Substitutions in a nanobody directed at a Cna B-type domain

The target is a Cna B-type domain-containing protein from Bacilli.

Target sequence: ANGKEIVYTVTENAVEGYTTTYDKYNITNSYTPGQTSLTVTKAWDDKDNQDGKRPEAIQVQLYANDQKSGEVVTLTAANKWTHTWTGLAKKANKKDIVYTVKEVSKVEGYTTTVGTVENGNVTITNTYKPSTTSIKVNKVWKDKDNQDGLRPTSITINLLADGEVVKTETITPNADGDWSHTFTDLPEY

Starting nanobody, numbered sequentially along the chain: DVQLVESGGGLVQPGGSLRLSCAASGFTFSDYNMGWFRQAPGKEREFIGAIERDDDTIYYAVSEKGRFTISRDNSKNTLYLQMNSLRPEDTAVYYCAADNRPTINEKYFRDADYWGQGTLVTVSS

In silico complex, binder last:
Amino acid sequence: ANGKEIVYTVTENAVEGYTTTYDKYNITNSYTPGQTSLTVTKAWDDKDNQDGKRPEAIQVQLYANDQKSGEVVTLTAANKWTHTWTGLAKKANKKDIVYTVKEVSKVEGYTTTVGTVENGNVTITNTYKPSTTSIKVNKVWKDKDNQDGLRPTSITINLLADGEVVKTETITPNADGDWSHTFTDLPEY
Amino acid sequence: DVQLVESGGGLVQPGGSLRLSCAASGFTFSDYNMGWFRQAPGKEREFIGAIERDDDTIYYAVSEKGRFTISRDNSKNTLYLQMNSLRPEDTAVYYCAADNRPTINEKYFRDADYWGQGTLVTVSS
């Protein structure tokens, strides 16, 4: 007779993140790990290196979930102050991996800010902080330890920049009897 | 017994400025990254930014447009937020937070170790 055997097949509704293959009635779901990338760019807000303090290189370290990932990367003008990490795993232990970039060392004279990652891009910006200096003034009395009692209780000193008075301070002795003052936050140039 | 206590909030007119302080006690302040969040009524907490423990590198959220400045003074165990050019949309409760992870990332900072009680900032004409 023409009694055909019924042909049975199986399918599986799609499972997010898996590729399904079939061998007869055996169903195999294979996981394909997701990958991502991250590009770091170093930006300089220093008026085109006006004071010549920009270093020739800086170094950055990638972190994955607060652990160092790979070796330190050097950014220079030759590589346009940028680097891209490719083939980064998206997840570990069922959770998204958090990638962070940290500049290895502080660049003297600059304030460092880091922007948010946008479309796999992060910018580290160094903004030039004007160079400052300080001057400590020490007053010495040669009056035989105030033998005659004529020493004043205070004195007024002037700090001059290129011959012009820029600061004036009244000085009294500290608890140790020292007559000193430190002028801070003075422009160096 | 860890405490983070914010202060400096209040009513300010649009265009005005405020400086918030967050006084810390009960932990070694210099070992922690410090951050600011805010929460407007009916909204989720919004990350403003954070400052690293070791080198004072500052991380700002995308929405920040250079009106806010974060600083810290380890000698006073105090975190600061200087807010300039304030707008009505800046009205929120401002919170400080402390986190000792080796790096700063907004996602992880939302689960920071310690949080303050908040200080209200109202910007209204």
């Amino acid at each position: 007779a023409n009694g055909k055997e019924i042909v049975y097949t199986v399918t599986e509704n799609a499972v997010e993140g898996y590729t399904t293959t079939y061998d007869k009635y055996n169903i195999t779901n294979s996981y394909t790990p997701g990958q991502t990338s991250l590009t770091v760019t170093k930006a300089w807000d220093d008026k085109d290196n006006q004071d010549g303090k920009r270093p020739e290189a800086i170094q950055v370290q990638l972190y994955a979930n607060d652990q160092k990932s790979g070796e330190v990367v050097t950014l220079t003008a030759a590589n346009k102050w940028t680097h891209t990490w490719t083939g980064l795993a998206k997840k570990a232990n069922k959770k998204d991996i958090v990638y962070t970039v940290k500049e290895v060392s502080k660049v003297e004279g600059y304030t460092t800010t880091v922007g948010t990652v946008e479309n796999g891009n992060v910018t580290i910006t160094n903004t030039y902080k004007p160079s400052t200096t300080s001057i400590k003034v020490n007053k010495v009395w040669k009056d035989k330890d105030n033998q005659d009692g004529l020493r004043p209780t205070s004195i007024t000193i002037n700090l001059l920049a290129d011959g012009e008075v820029v600061k004036t301070e009244t000085i009294t002795p500290n608890a140790d009897g020292d007559w000193s003052h430190t002028f801070t936050d003075l422009p160096e140039y | 017994d860890v405490q983070l206590v914010e202060s400096g909030g209040g009513l300010v007119q649009p265009g005005g400025s405020l400086r918030l302080s967050c006084a810390a006690s009960g932990f070694t302040f210099s070992d922690y990254n410090m951050g600011w969040f805010r929460q407007a009524p009916g909204k989720e907490r919004e990350f403003i930014g954070a400052i690293e423990r070791d080198d004072d590198t500052i991380y700002y959220a995308v929405s920040e447009k250079g009106r806010f400045t974060i600083s810290r003074d380890n000698s006073k165990n105090t975190l600061y937020l200087q807010m300039n050019s304030l707008r009505p949309e800046d009205t929120a409760v401002y919170y400080c937070a402390a986190d000792n992870r080796p790096t700063i990332n907004e996602k992880y900072f939302r689960d920071a170790d310690y949080w303050g009680q908040g200080t209200l900032v109202t910007v209204s004409s």

The structures and binding effects described here may be plausible, but all are computed and none is measured.

1. The mutant Thr57Ile + Asp99Phe + Pro102Arg + Asn105His is predicted to bind about as well as the starting nanobody, which remains the incumbent, the best design so far. In the binder's CDR2 loop, Ile57 rests on target Thr112 as threonine does, and in CDR3 position 99 has no lasting target contact either way. Binder Arg102 extends proline's contact with target Asp66 to Tyr63 and adds hydrogen bonds to Asp66 and Gln67, while binder His105 reaches target Thr100 as well as Val98. The added contacts bring no net gain, although one substitution could be masking another.

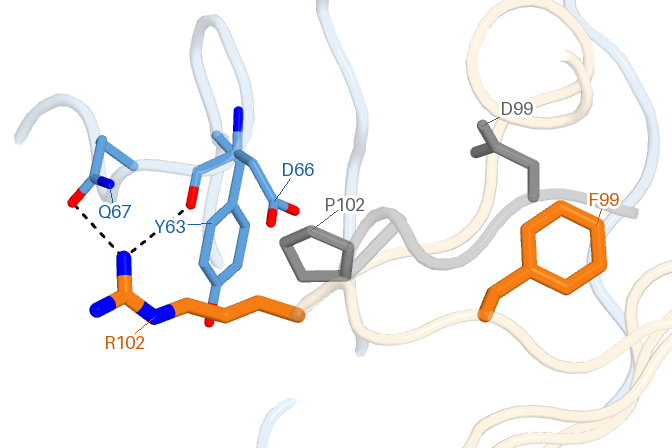
Binder substitutions Pro102Arg and Asp99Phe, with old side chains in gray, new ones in orange, and target Tyr63, Asp66 and Gln67 in blue. In every panel, a dashed line is a polar contact in that particular model; the description keeps to bonds found in a majority of the models.

2. Arg101Lys leaves predicted binding essentially unchanged and is not kept. Arginine at this CDR3 position lies against target Asp66 and forms a salt bridge with it, whereas the shorter lysine only grazes it. Nearby, binder Thr103 shifts its hydrogen bond from target Asp66 to Thr100, and the loop gains packing on target Tyr63 and Lys102. Either the salt bridge contributes little or these adjustments make up for it.

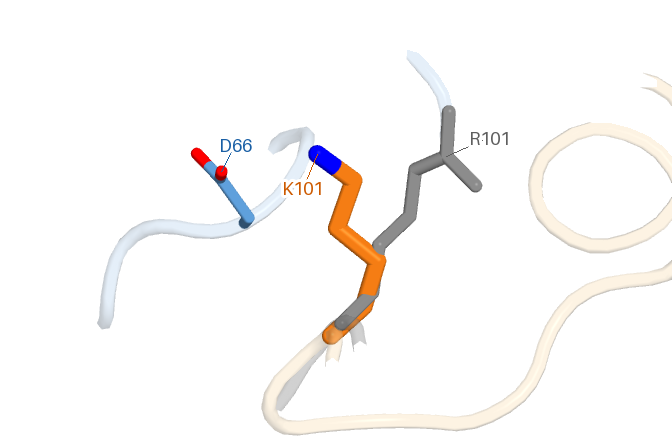
Binder substitution Arg101Lys beside target Asp66.

3. Asn105Trp is predicted to weaken binding greatly, so the incumbent stands. The binder's Asn105, in CDR3, sits against Val98 of the target. With tryptophan there, the complex cannot be modelled reliably, which leaves no new contacts to examine. The bulky indole may not fit this patch, but that is only an inference.

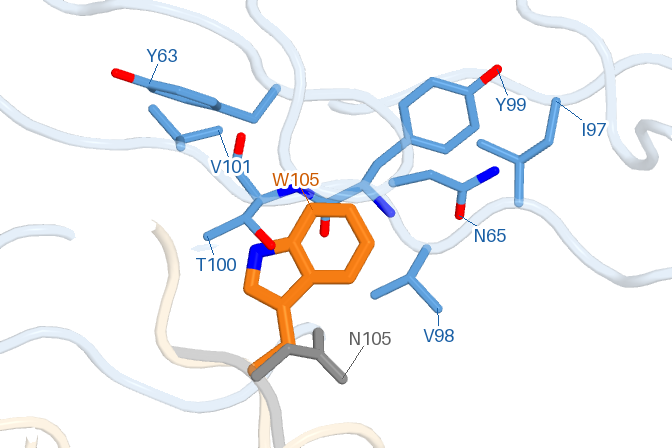
Binder substitution Asn105Trp laid onto the earlier design's pose, with target Tyr63, Asn65 and Ile97 through Val101.

4. With Asp56Asn, predicted binding holds steady and the incumbent is retained. This CDR2 residue only brushes target Thr112, whether it is the acid or the neutral amide. Binder Thr103 gains a hydrogen bond to target Thr100 without evident benefit. The negative charge at binder position 56 appears dispensable.

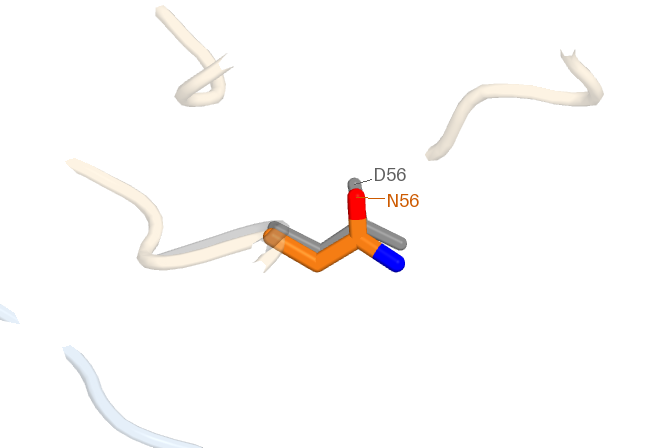
Close-up of binder substitution Asp56Asn.

5. Thr57Asn is predicted to weaken binding and is dropped. Both side chains lie against target Thr112, but in the mutant, binder framework residue Tyr60 loses its main-chain hydrogen bond with target Val114. CDR3 contacts also shift, much as they do harmlessly in mutant 2, so the lost backbone bond is the likelier cause. Binder residues 58 and 60 normally pair with a target strand, and a β-branched residue at 57 may favor the extended shape this requires. That would fit the apparent tolerance of isoleucine in mutant 1.

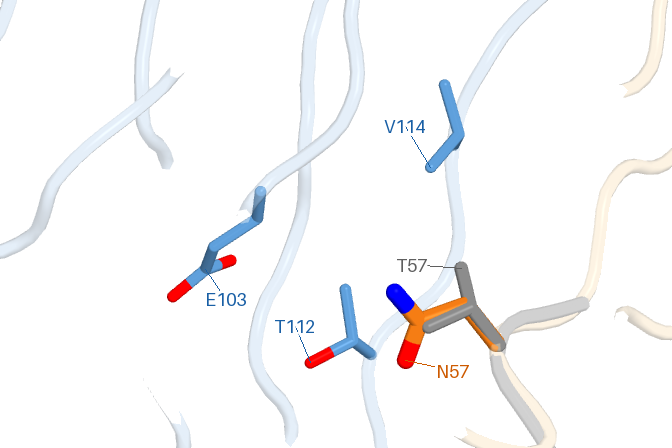
Binder substitution Thr57Asn with target Glu103, Thr112 and Val114.

6. Together, Glu52Asp + Pro102Leu + Thr103Ala + Tyr108Gly are predicted to weaken binding, and the incumbent stays. Binder Asp52 preserves the CDR2 salt bridge to target Lys102, and Leu102 adds packing on target Tyr63 and hydrogen bonds from its backbone. Binder Ala103, however, lacks threonine's side-chain hydrogen bond to target Asp66 and its packing on Thr100, while Gly108 gives up tyrosine's contact with target Val98. Trimming these two CDR3 side chains is a reasonable explanation, though neither change is tested alone.

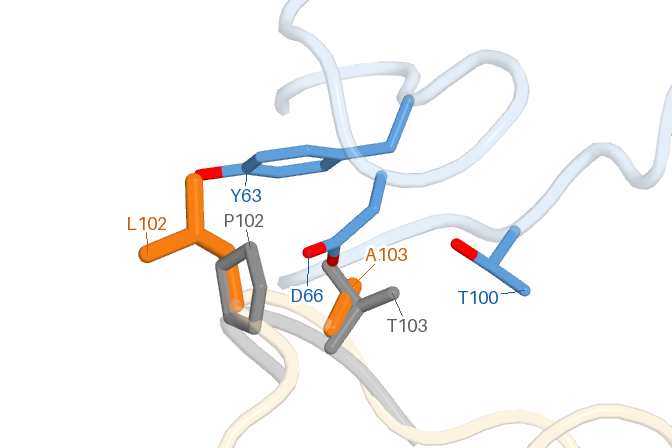
Binder substitutions Thr103Ala and Pro102Leu with target Tyr63, Asp66 and Thr100.

7. Asp56Tyr makes no appreciable difference to predicted binding and is not adopted. Despite its large ring, tyrosine makes only the same glancing contact with target Thr112 as aspartate. Binder Thr103 again picks up a hydrogen bond to target Thr100. Position 56 seems to lie at the rim of the interface, where extra bulk finds little to press against.

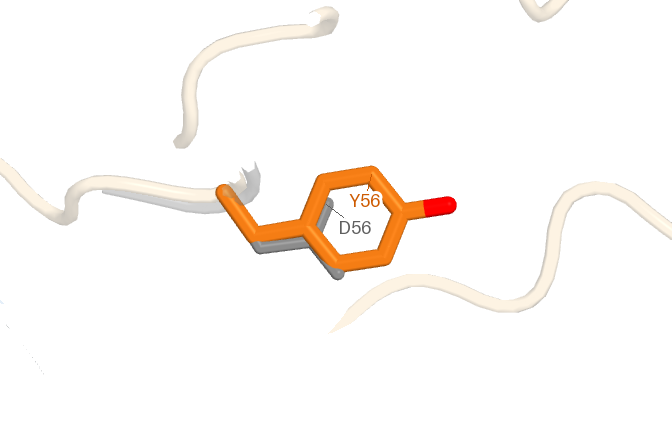
Close-up of binder substitution Asp56Tyr.

8. Asn105His on its own is predicted to strengthen binding, and this mutant becomes the incumbent. Where asparagine touches only target Val98, histidine spans Val98 and Thr100. Binder Pro102 also gains contact with target Tyr63, and binder Thr103 meets target Lys102 while moving its hydrogen bond from Asp66 to Thr100. A flat, modestly sized ring plausibly covers this strand surface better than an amide. The same substitution is present in mutant 1, where its companions presumably offset the benefit.

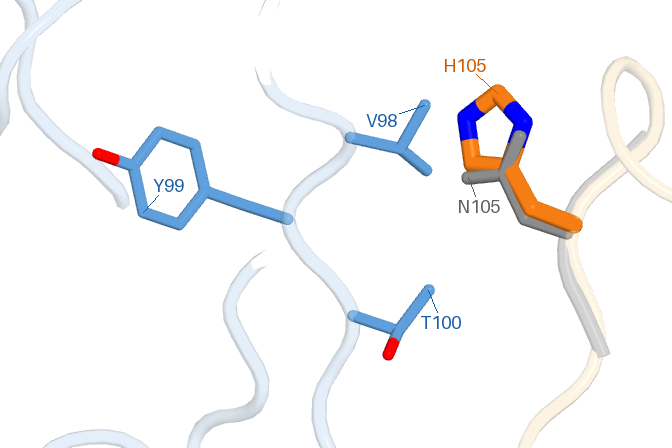
Binder substitution Asn105His with target Val98, Tyr99 and Thr100.

9. Arg101Lys, now made alongside His105, is predicted to neither strengthen nor weaken binding, so arginine stays. This time the incumbent's arginine simply lies against target Asp66, and it is lysine that forms the salt bridge. Since neither losing this bridge in mutant 2 nor gaining it here changes the outcome, it probably counts for little.

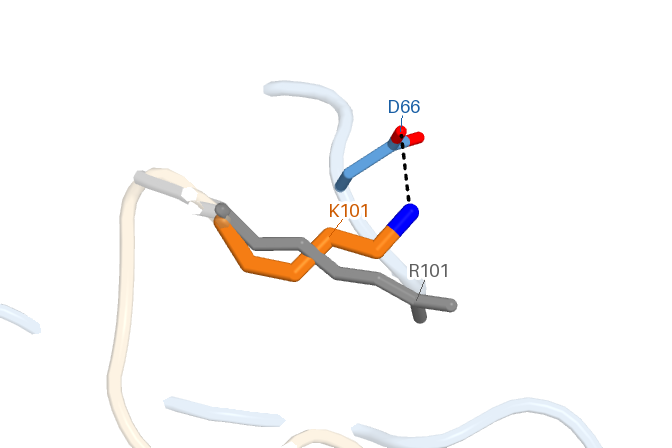
Binder substitution Arg101Lys and target Asp66.

10. For Asp56Gln, predicted binding is level with the incumbent, which is retained. The longer side chain skims target Lys106 as well as Thr112 but settles on neither. An acid, two amides and an aromatic ring all fare alike at binder position 56, as expected of a residue so loosely engaged.

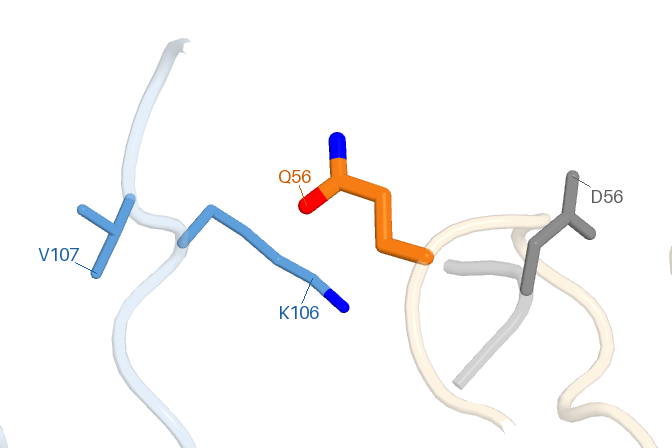
Binder substitution Asp56Gln with target Lys106 and Val107.

11. Pro102Thr + His105Asn + Lys107Glu + Tyr108Leu is predicted to leave binding about where it is, and the mutant is set aside. Returning to Asn105 costs the binder that residue's contact with target Thr100. Binder Leu108 keeps tyrosine's contact with target Val98 but loses its packing and hydrogen bond at Asn65. In exchange, binder Glu107 settles against target Val98, and the backbones of binder Thr102 and Thr103 bond to target Asp66. These gains may balance the loss of histidine, though the individual effects cannot be separated.

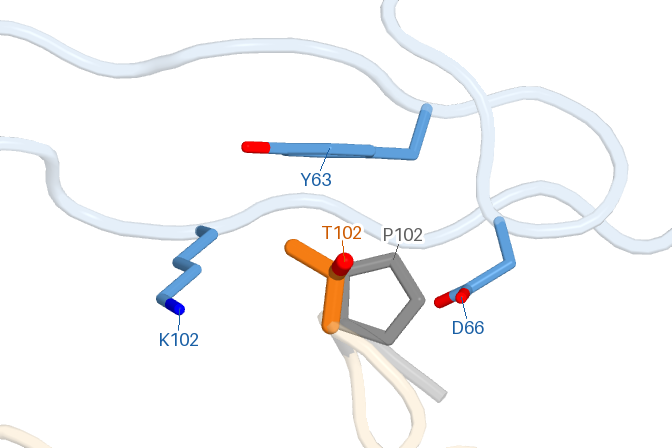
Binder substitution Pro102Thr with target Tyr63, Asp66 and Lys102.

12. Glu52Tyr + Asp54Gln + Tyr59Trp + Pro102Met yields no clear change in predicted binding, and the incumbent holds. Binder Tyr52 hardly reaches the target, and Gln54 loses aspartate's salt bridge to target Lys102. Binder Trp59 spreads from target Val114 onto Gly115 and Thr116, and binder Asp56 finds a salt bridge with target Lys106. Binder Met102 gains a backbone hydrogen bond to target Asp66 but loses proline's contacts with Tyr63 and Lys102. Gains and losses again seem to cancel.

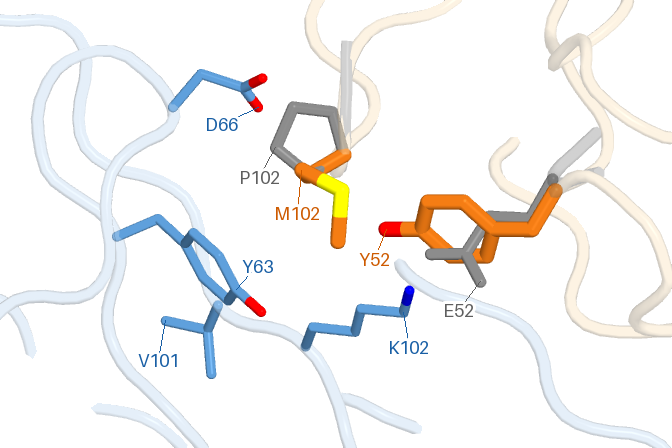
Binder substitutions Pro102Met and Glu52Tyr with target Tyr63, Asp66, Val101 and Lys102.

13. His105Leu is predicted to weaken binding sharply, so histidine is kept. The incumbent's ring covers target Val98 and Thr100, but no trustworthy arrangement of the complex emerges with leucine. Size alone cannot readily explain this, because leucine is far smaller than tryptophan and also fares badly. Asparagine and histidine are both compact and polar, which suggests that binder position 105 needs both properties.

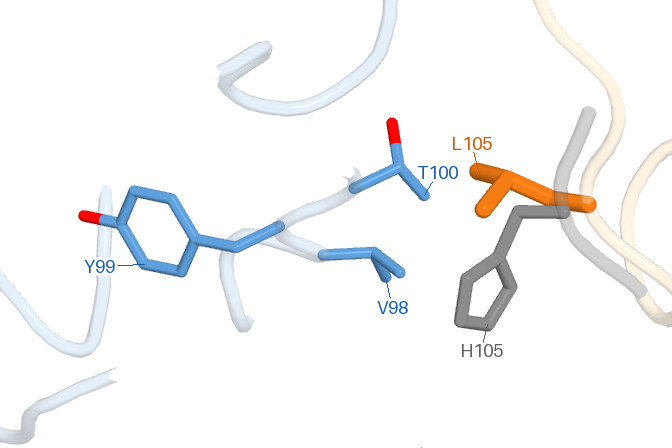
Binder substitution His105Leu with target Val98, Tyr99 and Thr100.

14. Pro102Val is predicted to strengthen binding and joins His105 in a new incumbent. Valine keeps proline's packing on target Tyr63 and Asp66, and its backbone hydrogen-bonds to Asp66 in place of target Lys102. Binder Thr103 also gains bonds to Asp66 through both backbone and side chain. Proline has no amide hydrogen and restricts the chain, so replacing it plausibly lets the loop offer donors to the carboxylate. Arginine, leucine, threonine and methionine make a backbone bond to Asp66 too, but they appear only in combinations that bring no gain, so their own worth is unknown.

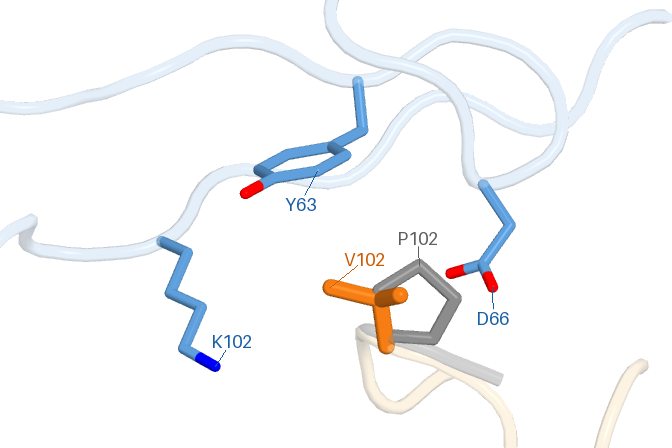
Binder substitution Pro102Val with target Tyr63, Asp66 and Lys102.

15. The combination Glu52Asp + Tyr59His + Ile104Val + Phe109Leu is predicted to strengthen binding, and all four substitutions pass into the incumbent. Binder Glu52 scarcely reaches target Lys102 in the preceding design, whereas Asp52 forms a salt bridge with it. Binder Asp54 and the Val102 backbone also gain contacts with that lysine. Binder His59 rests on target Val114 as tyrosine does, Val104 stays marginal, and position 109 has no persistent target contact. Closer engagement of the lysine is the most visible explanation, but no substitution can be credited alone, and Asp52 also occurs in the unfavorable mutant 6.

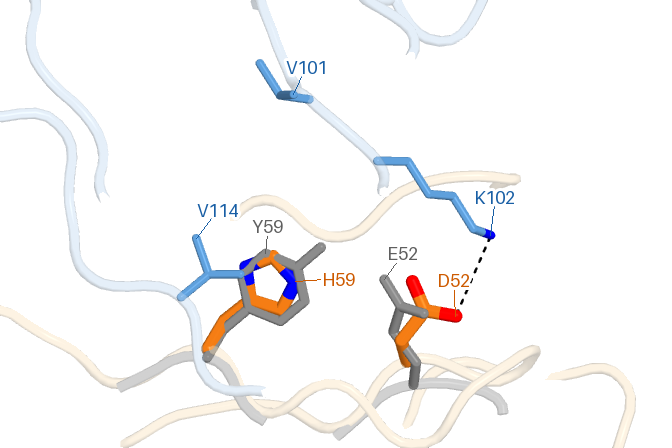
Binder substitutions Tyr59His and Glu52Asp with target Val101, Lys102 and Val114.

16. Val104His is predicted to weaken binding, so valine remains. Both residues make only faint contact with target Thr100, and the contacts do not explain the result. One possibility is that a β-branched hydrophobic residue, isoleucine or valine, helps shape CDR3 between binder Thr103 and His105.

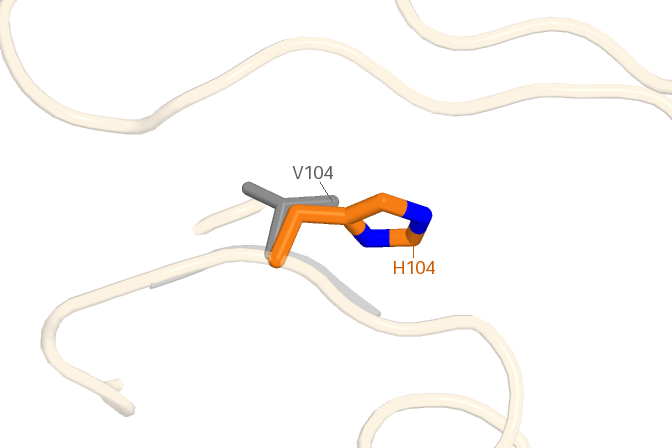
Close-up of binder substitution Val104His.

The best design overall is mutant 15, which carries Glu52Asp + Tyr59His + Pro102Val + Ile104Val + Asn105His + Phe109Leu. It is predicted to bind far more strongly than the starting nanobody, and its interface is modelled with confidence.

Final sequence: DVQLVESGGGLVQPGGSLRLSCAASGFTFSDYNMGWFRQAPGKEREFIGAIDRDDDTIHYAVSEKGRFTISRDNSKNTLYLQMNSLRPEDTAVYYCAADNRVTVHEKYLRDADYWGQGTLVTVSS

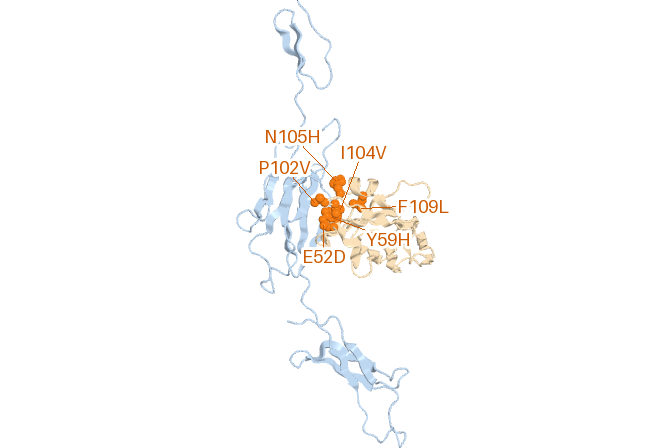
The whole final complex, with the target in pale blue, the binder in pale orange, and side chains that differ from the start as orange spheres.

The predictions favor a binder whose CDR3 covers the target surface formed by Tyr63, Asp66, Val98 and Thr100. The clearest preferences, each supported by a single substitution, are a compact polar histidine at binder position 105 and valine in place of proline at 102, where the backbone can then bond to target Asp66. Less directly, they support binder Thr103, whose side chain both packs and hydrogen-bonds, and a sizeable residue such as tyrosine at 108 to cover target Val98.

In and beside CDR2, the favored design pairs the backbone of binder Ile58 and Tyr60 with the target strand at Thr112 and Val114. A β-branched residue at binder position 57 and a ring at 59 lie against that strand, and binder Val62 meets target Thr116. Aspartates at binder positions 52 and 54 engage target Lys102, though their contributions are not isolated.

The predictions argue against tryptophan or leucine at binder position 105, asparagine at 57, histidine at 104 and, less certainly, stripping the side chains from 103 and 108 together. They show little to gain from varying position 56 or exchanging arginine for lysine at 101.